Sequence changes in a nanobody designed against TsaB

The target was TsaB, the dimerization subunit of the tRNA threonylcarbamoyltransferase complex from Candidatus Levybacteria.

Target sequence: MRNLLIIDTSDNKTIKIALEIDGRKEIVISDSKKLKSQTCLITIKQILEKKNLKPEDLSEIKVNKGPGSFTGLRVGISIANTFSHFLKIPVNGRKIGEIEEPVYN

Starting nanobody, numbered sequentially along the chain: QVQLVESGGGLVQAGGSLRLSCAASGYTSGILGMGWYRQAPGKERELVAGILLILGSTYYADSVKGRFTISRDNAKNTVYLQMNSLKPEDTAVYYCAAITVDRGGKPYWGQGTQVTVSS

Predicted complex (target, then binder):
């Protein structure tokens, strides 16, 4: 069973989260006047709960590393790297624990 | 900036218990996750236990499952590692790590605390 989380916070006004389970994708787009890591994490929690999944059930994460806004990119990248470091989930095909780095505008 | 200070290490006999603490200070509202790594002489640093602070998810290495418990005191910005049924193989320097938004996902590390388990 392949559970892929897709995170795109490259734009500082939107949060785009997708969950792909064995090739079936569900997308959530949230408008935010202030992009915050807490809002992004809550959105991730909600999309996972809808499918009866926990973060530790994720197989991999894809995160948009840019180019994009400084504030926006840091949110998504930091969340992805947190999952990699503390749940041992690979990010963007990288070795577990390797830090994904942003490409800013 | 975040500073991490570990405490609670020491010498204990096999079968004993220790509780490690990691107190975070500074920009603590931006912390996304915290965890404990350990490094024994001649070995690579390995993740022992991790916790995602908002999501509450936890991870344990197979070698410590059922014996170690990670927890958090939100009021004190402190993460704990309760280590029960300790084995000589658990001997290592234990490091606290934290990831925040302000460093793009690069972890902050504590200074380390020595845990020595004698047989």
């Amino acid at each position: 069973m392949r559970n892929l989380l897709i995170i795109d916070t490259s734009d500082n006004k939107t949060i785009k989260i997708a969950l792909e389970i064995d090739g079936r994708k569900e997308i959530v787009i949230s408008d935010s006047k202030k992009l915050k890591s807490q809002t992004c994490l809550i959105t991730i929690k909600q999309i996972l709960e809808k499918k009866n999944l926990k973060p530790e059930d994720l197989s991999e994460i894809k995160v948009n590393k840019g180019p994009g806004s400084f504030t926006g990119l840091r949110v998504g990248i930091s969340i992805a790297n947190t999952f990699s470091h503390f749940l041992k989930i690979p990010v963007n095909g990288r070795k577990i624990g390797e830090i994904e780095e942003p490409v800013y505008n | 900036q975040v500073q991490l200070v570990e405490s609670g290490g020491g010498l204990v006999q096999a079968g004993g218990s220790l509780r490690l603490s990691c107190a975070a200070s500074g920009y603590t509202s931006g912390i996304l996750g915290m965890g404990w790594y350990r490094q024994a002489p001649g070995k690579e640093r390995e993740l022992v236990a991790g916790i995602l602070l908002i999501l509450g998810s936890t991870y344990y290495a197979d070698s410590v499952k059922g014996r170690f418990t990670i927890s958090r005191d939100n009021a004190k910005n402190t993460v704990y590692l309760q280590m029960n049924s300790l084995k000589p193989e658990d001997t290592a320097v234990y490091y606290c790590a934290a990831i925040t938004v302000d460093r793009g996902g690069k972890p902050y590390w504590g200074q380390g605390t020595q845990v020595t388990v004698s047989s």

All structures, and all gains, losses and neutral effects, were computed rather than measured.

The first mutant had valine in place of Leu55, a CDR2 residue that lay against the target's Leu41, Lys45, Pro55 and Phe83. The interface was predicted to be more stable, and this became the working design. Valine kept all those partners but Leu41, while the binder's Ile54 gained contact with target Ile42 and a backbone hydrogen bond to Lys45. The shorter nonpolar side chain probably let the loop settle closer.

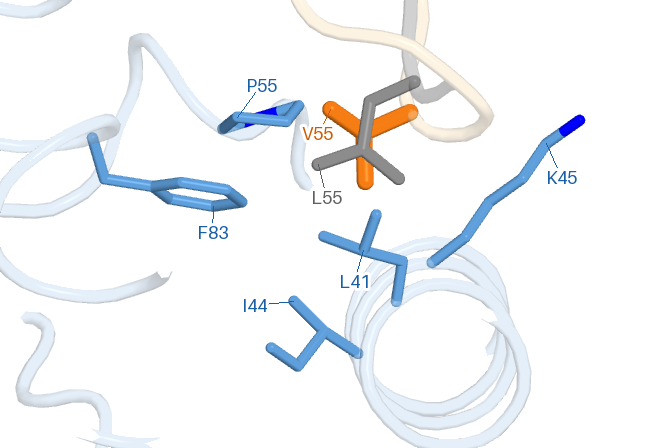
Valine (orange) in place of Leu55 (gray), with target Leu41, Lys45, Pro55 and Phe83 in blue. Throughout, dashed lines are the polar contacts of just the one model drawn; the text counts only contacts that most of the models share.

Next came phenylalanine in place of Ser29 in CDR1 and isoleucine in place of Val101 in CDR3. The serine's backbone had hydrogen-bonded to target Gln38, and the valine had rested on target Arg74 and Val75. Per the model, binding fell below that of the working design. Phe29 only grazed Arg74 and lacked the Gln38 bond, while Ile101 added a backbone bond to Arg74 and contact with target Ser78. Those gains may have been outweighed by the lost bond and looser CDR2 packing.

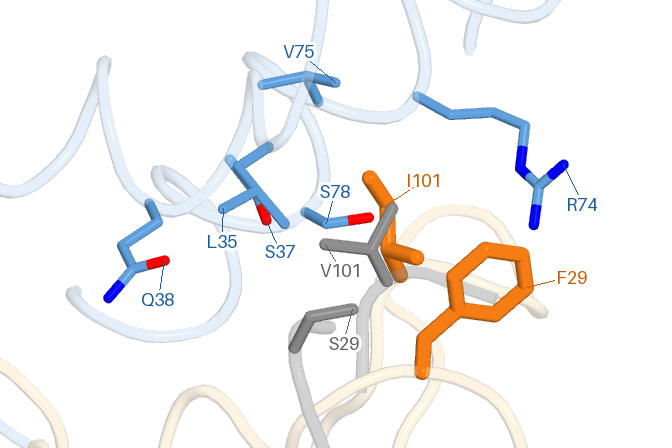
Phenylalanine in place of Ser29 and isoleucine in place of Val101, with target Gln38, Arg74, Val75 and Ser78.

Glutamate was then tried in place of Val55, which touched the target's Lys45, Pro55 and Phe83. Predicted engagement was severely impaired. Glutamate stayed against Lys45 and Pro55 but left Phe83. Even beside a lysine, this largely nonpolar patch seemed a poor home for a charge.

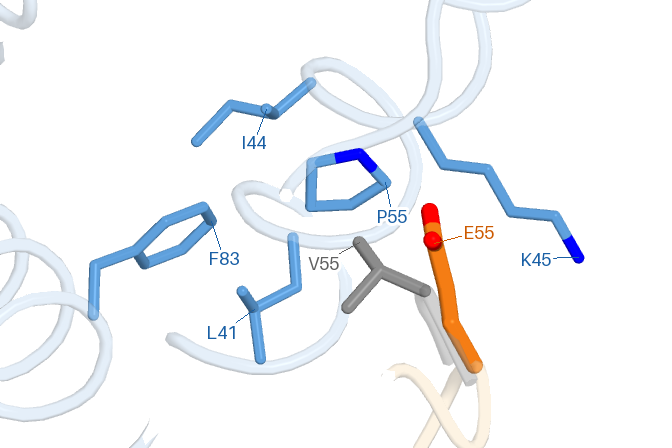
Glutamate in place of Val55, with target Lys45, Pro55 and Phe83.

Arginine in place of Val55 brought the opposite charge to the same patch. Computationally, this mutant bound far less favorably than the working design. Arginine hydrogen-bonded to the backbone of target Leu53 but kept only Pro55 of the valine's partners. With both charges disfavored, the site appeared to prefer compact hydrophobic packing.

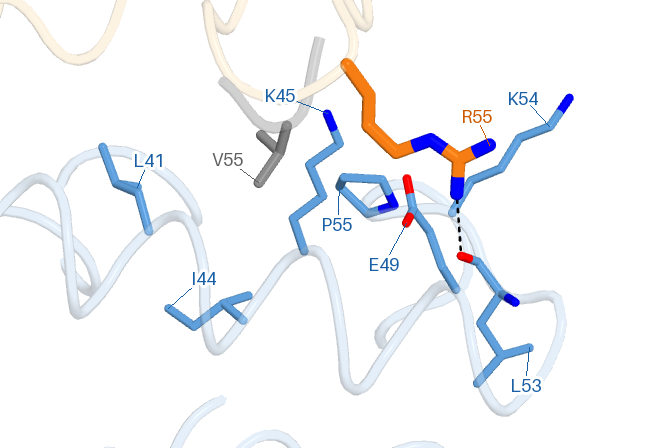
Arginine in place of Val55, with target Lys45, Leu53 and Pro55.

Another mutant combined proline in place of Ile51 in CDR2 with phenylalanine in place of Gly104 in CDR3. The isoleucine had only brushed target Phe86, and the glycine target Arg74 and Ser78. The pair greatly weakened predicted binding. Pro51 met Phe86, and Phe104 lay against target Arg74, Ile77 and Pro102 with a backbone bond to Asn81, but the binder's Ile54 and Asp102 lost backbone bonds. Either introducing proline or removing glycine could have strained the backbone.

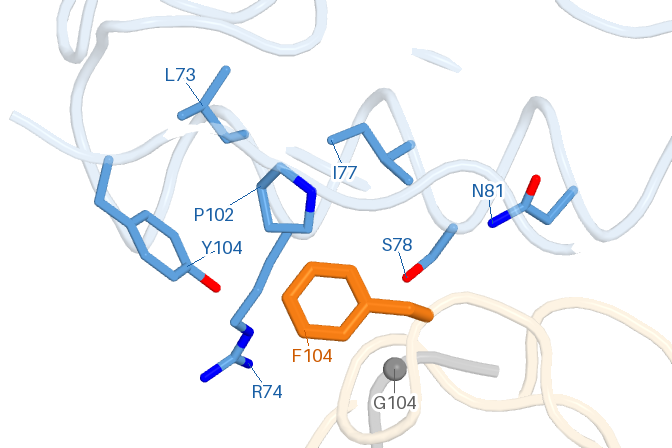
Phenylalanine in place of Gly104, with target Arg74, Ile77, Asn81 and Pro102.

Leucine went in place of both Ser29, bonded to target Gln38, and Val101, which sat on target Arg74 and Val75. With these changes, modelled binding was reduced. Leu29 found no lasting partner and Leu101 only skimmed the surface, so the larger side chains apparently gave up contacts without replacing them.

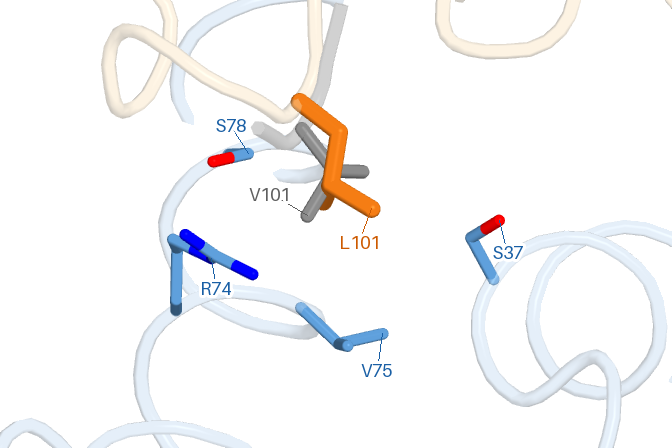
Leucine in place of Val101, with target Ser37, Arg74, Val75 and Ser78.

Glycine in place of the binder's Ile99 removed a CDR3 side chain that touched target Thr82 and Phe86. The predicted interface was about as stable as before, and the change was not kept. Glycine hardly reached either residue, but the binder's Tyr37 gained a hydrogen bond to the backbone of target His85, and its Ser57 and Tyr59 met target Leu87. These shifts may have offset the losses.

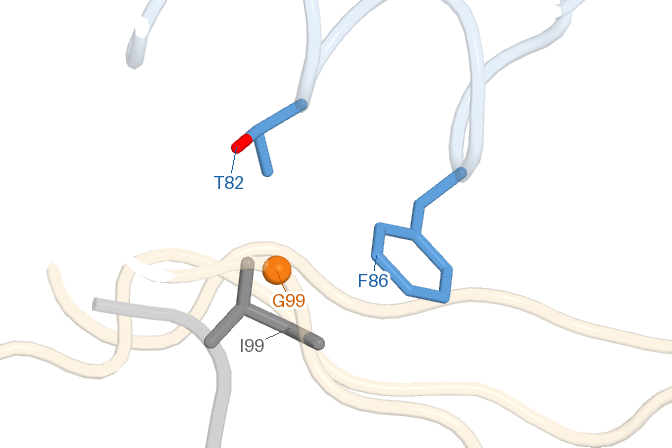
Glycine in place of Ile99, with target Thr82 and Phe86.

Valine was put in place of both Ile51, at the fringe of target Phe86, and Ile99, on target Thr82 and Phe86. Computed binding moved downward. Val51 had no steady contact, whereas Val99 kept both partners and added target His85. Since position 99 had tolerated even glycine, a disturbance of CDR2 by Val51 was plausible, though neither change was tested alone.

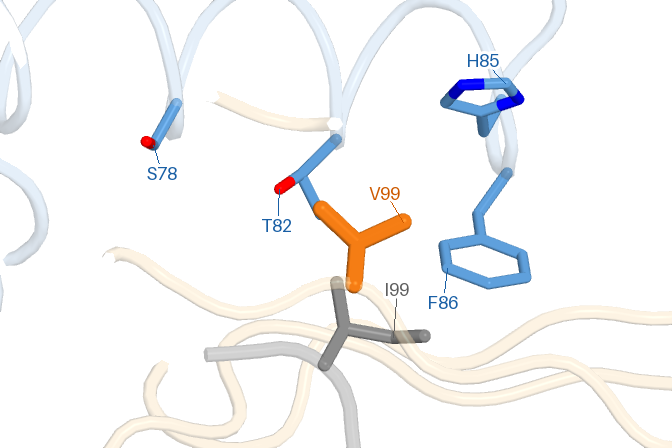
Valine in place of Ile99, with target Thr82, His85 and Phe86.

The next mutant carried tyrosine in place of Ser57 in CDR2 and serine in place of Asp102 in CDR3. Ser57 had touched target Pro55 and hydrogen-bonded to Glu56, while the aspartate's backbone had bonded to target Arg74. Engagement was predicted to be enhanced, and both changes joined Val55 in the working design. Tyr57 spread across the target's Lys45, Pro55 and Leu87, and Ser102 scarcely reached Arg74. The ring's broader packing may have repaid the two lost hydrogen bonds, although its share could not be separated from the serine's.

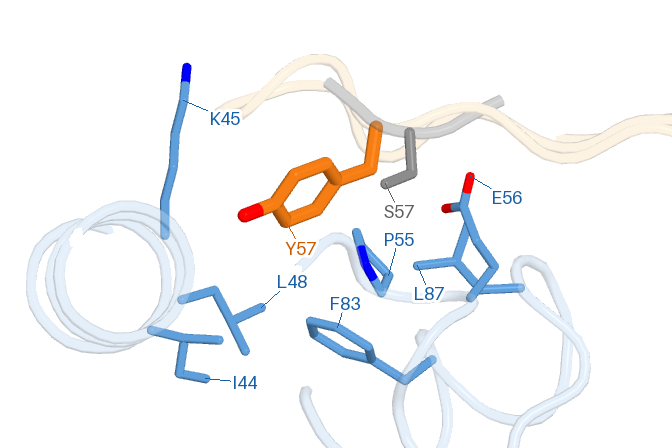
Tyrosine in place of Ser57, with target Lys45, Pro55, Glu56 and Leu87.

Phenylalanine in place of Leu32 was paired with threonine in place of Leu52. These CDR1 and CDR2 leucines lined a helical stretch of the target, the first on Ser78, Ile79 and Thr82, the second on Thr82, Phe83 and Leu87. In the calculation, the mutant bound much less favorably than the new working design. Phe32 kept its partners and added target Ser37, but Thr52 held only Leu87. Lost hydrophobic cover was a likely cause, perhaps with crowding by the ring.

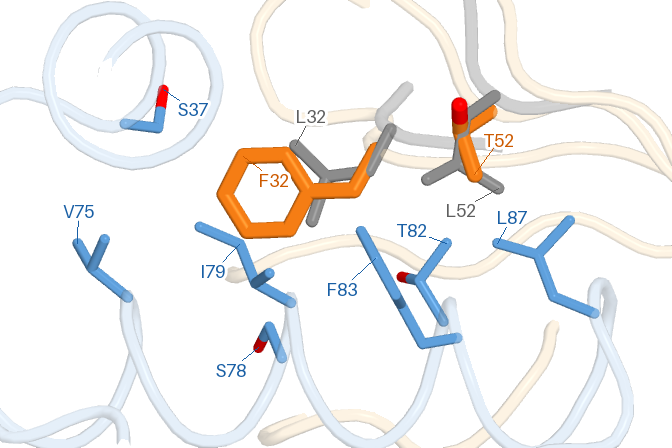
Phenylalanine in place of Leu32 and threonine in place of Leu52, with target Ser37, Ile79, Thr82, Phe83 and Leu87.

Then came valine in place of Gly33, which was marginally in contact with target Thr82 and Phe86, and serine in place of Gly104, whose backbone now bonded to target Asn81. Together they sharply weakened modelled binding. Ser104 kept the bond and Val33 pressed on Thr82 and Phe86, but the binder's Leu32 lost all three of its contacts. A side chain at 33 may have pushed its neighbor off the helix.

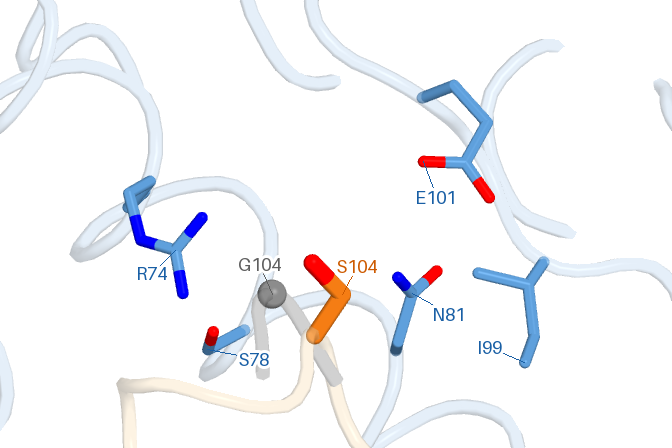
Serine in place of Gly104, with target Arg74, Ser78 and Asn81.

Within CDR3, arginine went in place of Ala97, which sat against target Phe86, and valine in place of Thr100, which grazed target Ser78. With both applied, binding was expected to be reduced. Val100 remained peripheral, while Arg97 touched Phe86 and hydrogen-bonded to target His85. The binder's Tyr37 lost its own bond to that histidine, so arginine seemingly just traded one bond for another while bringing a charge into the interface.

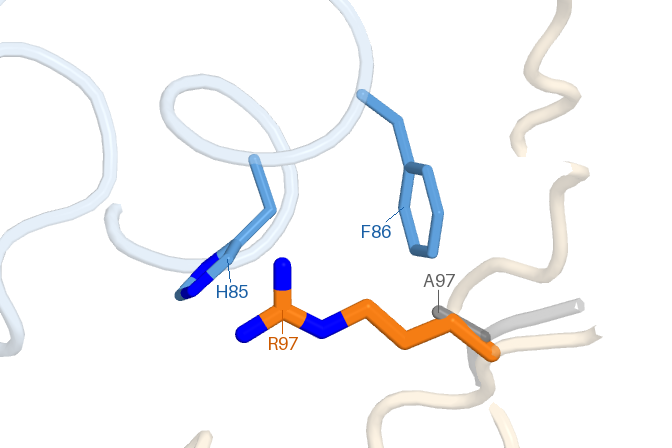
Arginine in place of Ala97, with target His85 and Phe86.

Proline in place of Leu32 came with valine in place of Tyr57. The leucine had covered target Ser78, Ile79 and Thr82, and the tyrosine target Lys45, Pro55 and Leu87. The modelled interface was far less stable. Pro32 retained only Thr82 and Val57 only Pro55, and CDR3 lost backbone bonds to Ser78. Both replacements were probably too small for their patches, and proline may also have distorted CDR1.

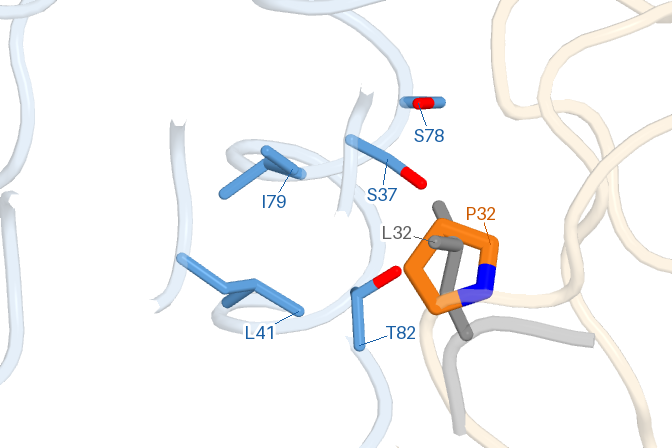
Proline in place of Leu32, with target Ser78, Ile79 and Thr82.

Lysine in place of Gly33, close to target Thr82 and Phe86, was combined with methionine in place of Val55, then resting on target Leu41 and Lys45. Per the model, binding dropped steeply. The binder could not be placed reliably, so no contacts explained the result. Crowding at 33 would fit the earlier valine mutant, but methionine could also have contributed.

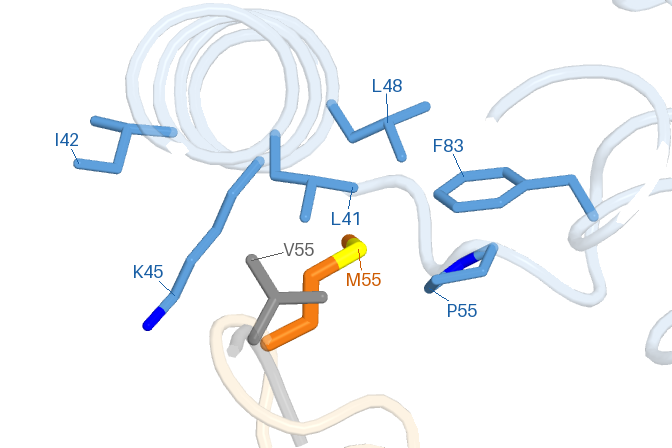
Methionine in place of Val55, with target Leu41, Lys45, Pro55 and Phe83.

Another mutant had tyrosine in place of Ile99, by then against target Thr82, His85 and Phe86, and serine in place of Thr100, at the edge of target Ser78. The pair strengthened predicted binding and entered the working design. Tyr99 preserved the packing and added a hydrogen bond to His85, while Ser100 stayed marginal. A ring with a hydroxyl plausibly suited this mixed aromatic and polar surface, though the serine may have helped through loop shape.

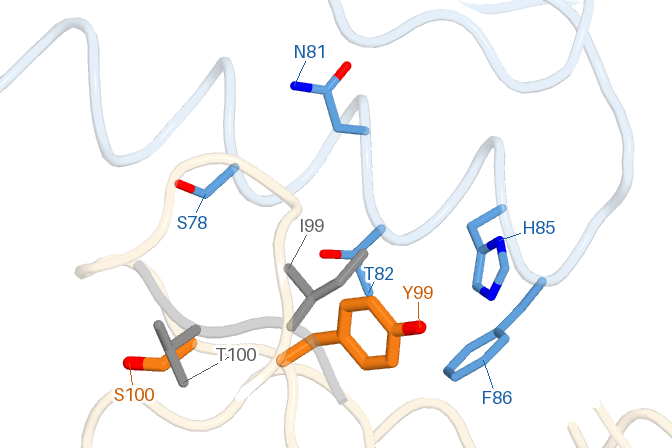
Tyrosine in place of Ile99 and serine in place of Thr100, with target Ser78, Thr82, His85 and Phe86.

Asparagine in place of Ile51, which brushed target Phe86, came with phenylalanine in place of Tyr59, which leaned on target Lys88. Predicted engagement was impaired, and the changes were dropped. Asn51 still only brushed Phe86, while Phe59 shifted to target Pro55, Phe86 and Leu87. Meanwhile the binder's Ser29 lost its bond to Gln38 and its Leu32 left Leu41 and Thr82, suggesting that CDR2 gained at the expense of CDR1.

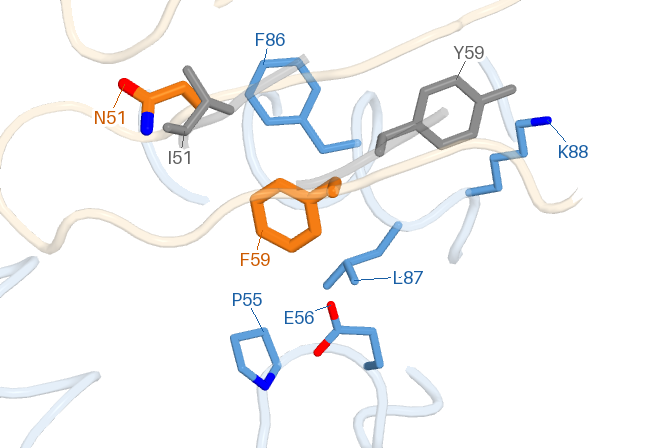
Asparagine in place of Ile51 and phenylalanine in place of Tyr59, with target Pro55, Phe86, Leu87 and Lys88.

The best design carried Val55, Tyr57, Tyr99, Ser100 and Ser102. It was predicted to bind far better than the start, with a confidently modelled interface.

Final sequence: QVQLVESGGGLVQAGGSLRLSCAASGYTSGILGMGWYRQAPGKERELVAGILLIVGYTYYADSVKGRFTISRDNAKNTVYLQMNSLKPEDTAVYYCAAYSVSRGGKPYWGQGTQVTVSS

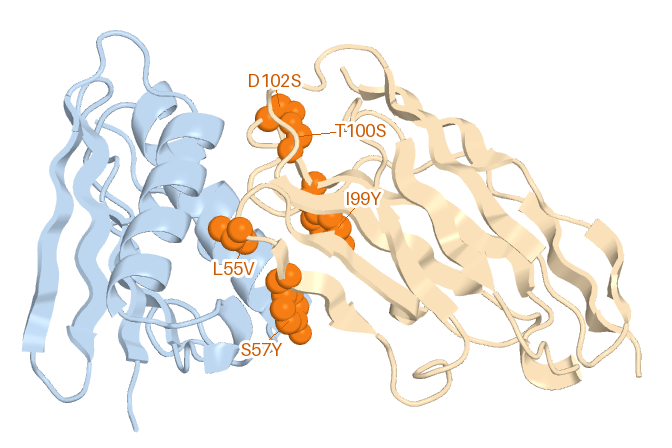
The final complex, with the target pale blue, the binder pale orange and the changed side chains as orange spheres.

Overall, the predictions favored hydrophobic cover of the target's helical face from Ser78 to Leu87, supplied by the binder's Leu32 and Leu52. They favored a compact nonpolar residue at binder position 55, by target Lys45 and Phe83. In paired changes, they also favored tyrosine at 57, over target Pro55 and Leu87, and at 99, beside target His85. Hydrogen bonds from the binder's Tyr37 to His85, and from its CDR1 and CDR3 backbones to target Gln38, Ser78 and Asn81, completed the interface. The clearest thing to avoid was charge at 55. Less certainly, because these changes came in pairs, the predictions disfavored replacing the binder's Gly33, Gly104 or Ile51, shrinking 32, 52 or 57, and enlarging 29, 97 or 101.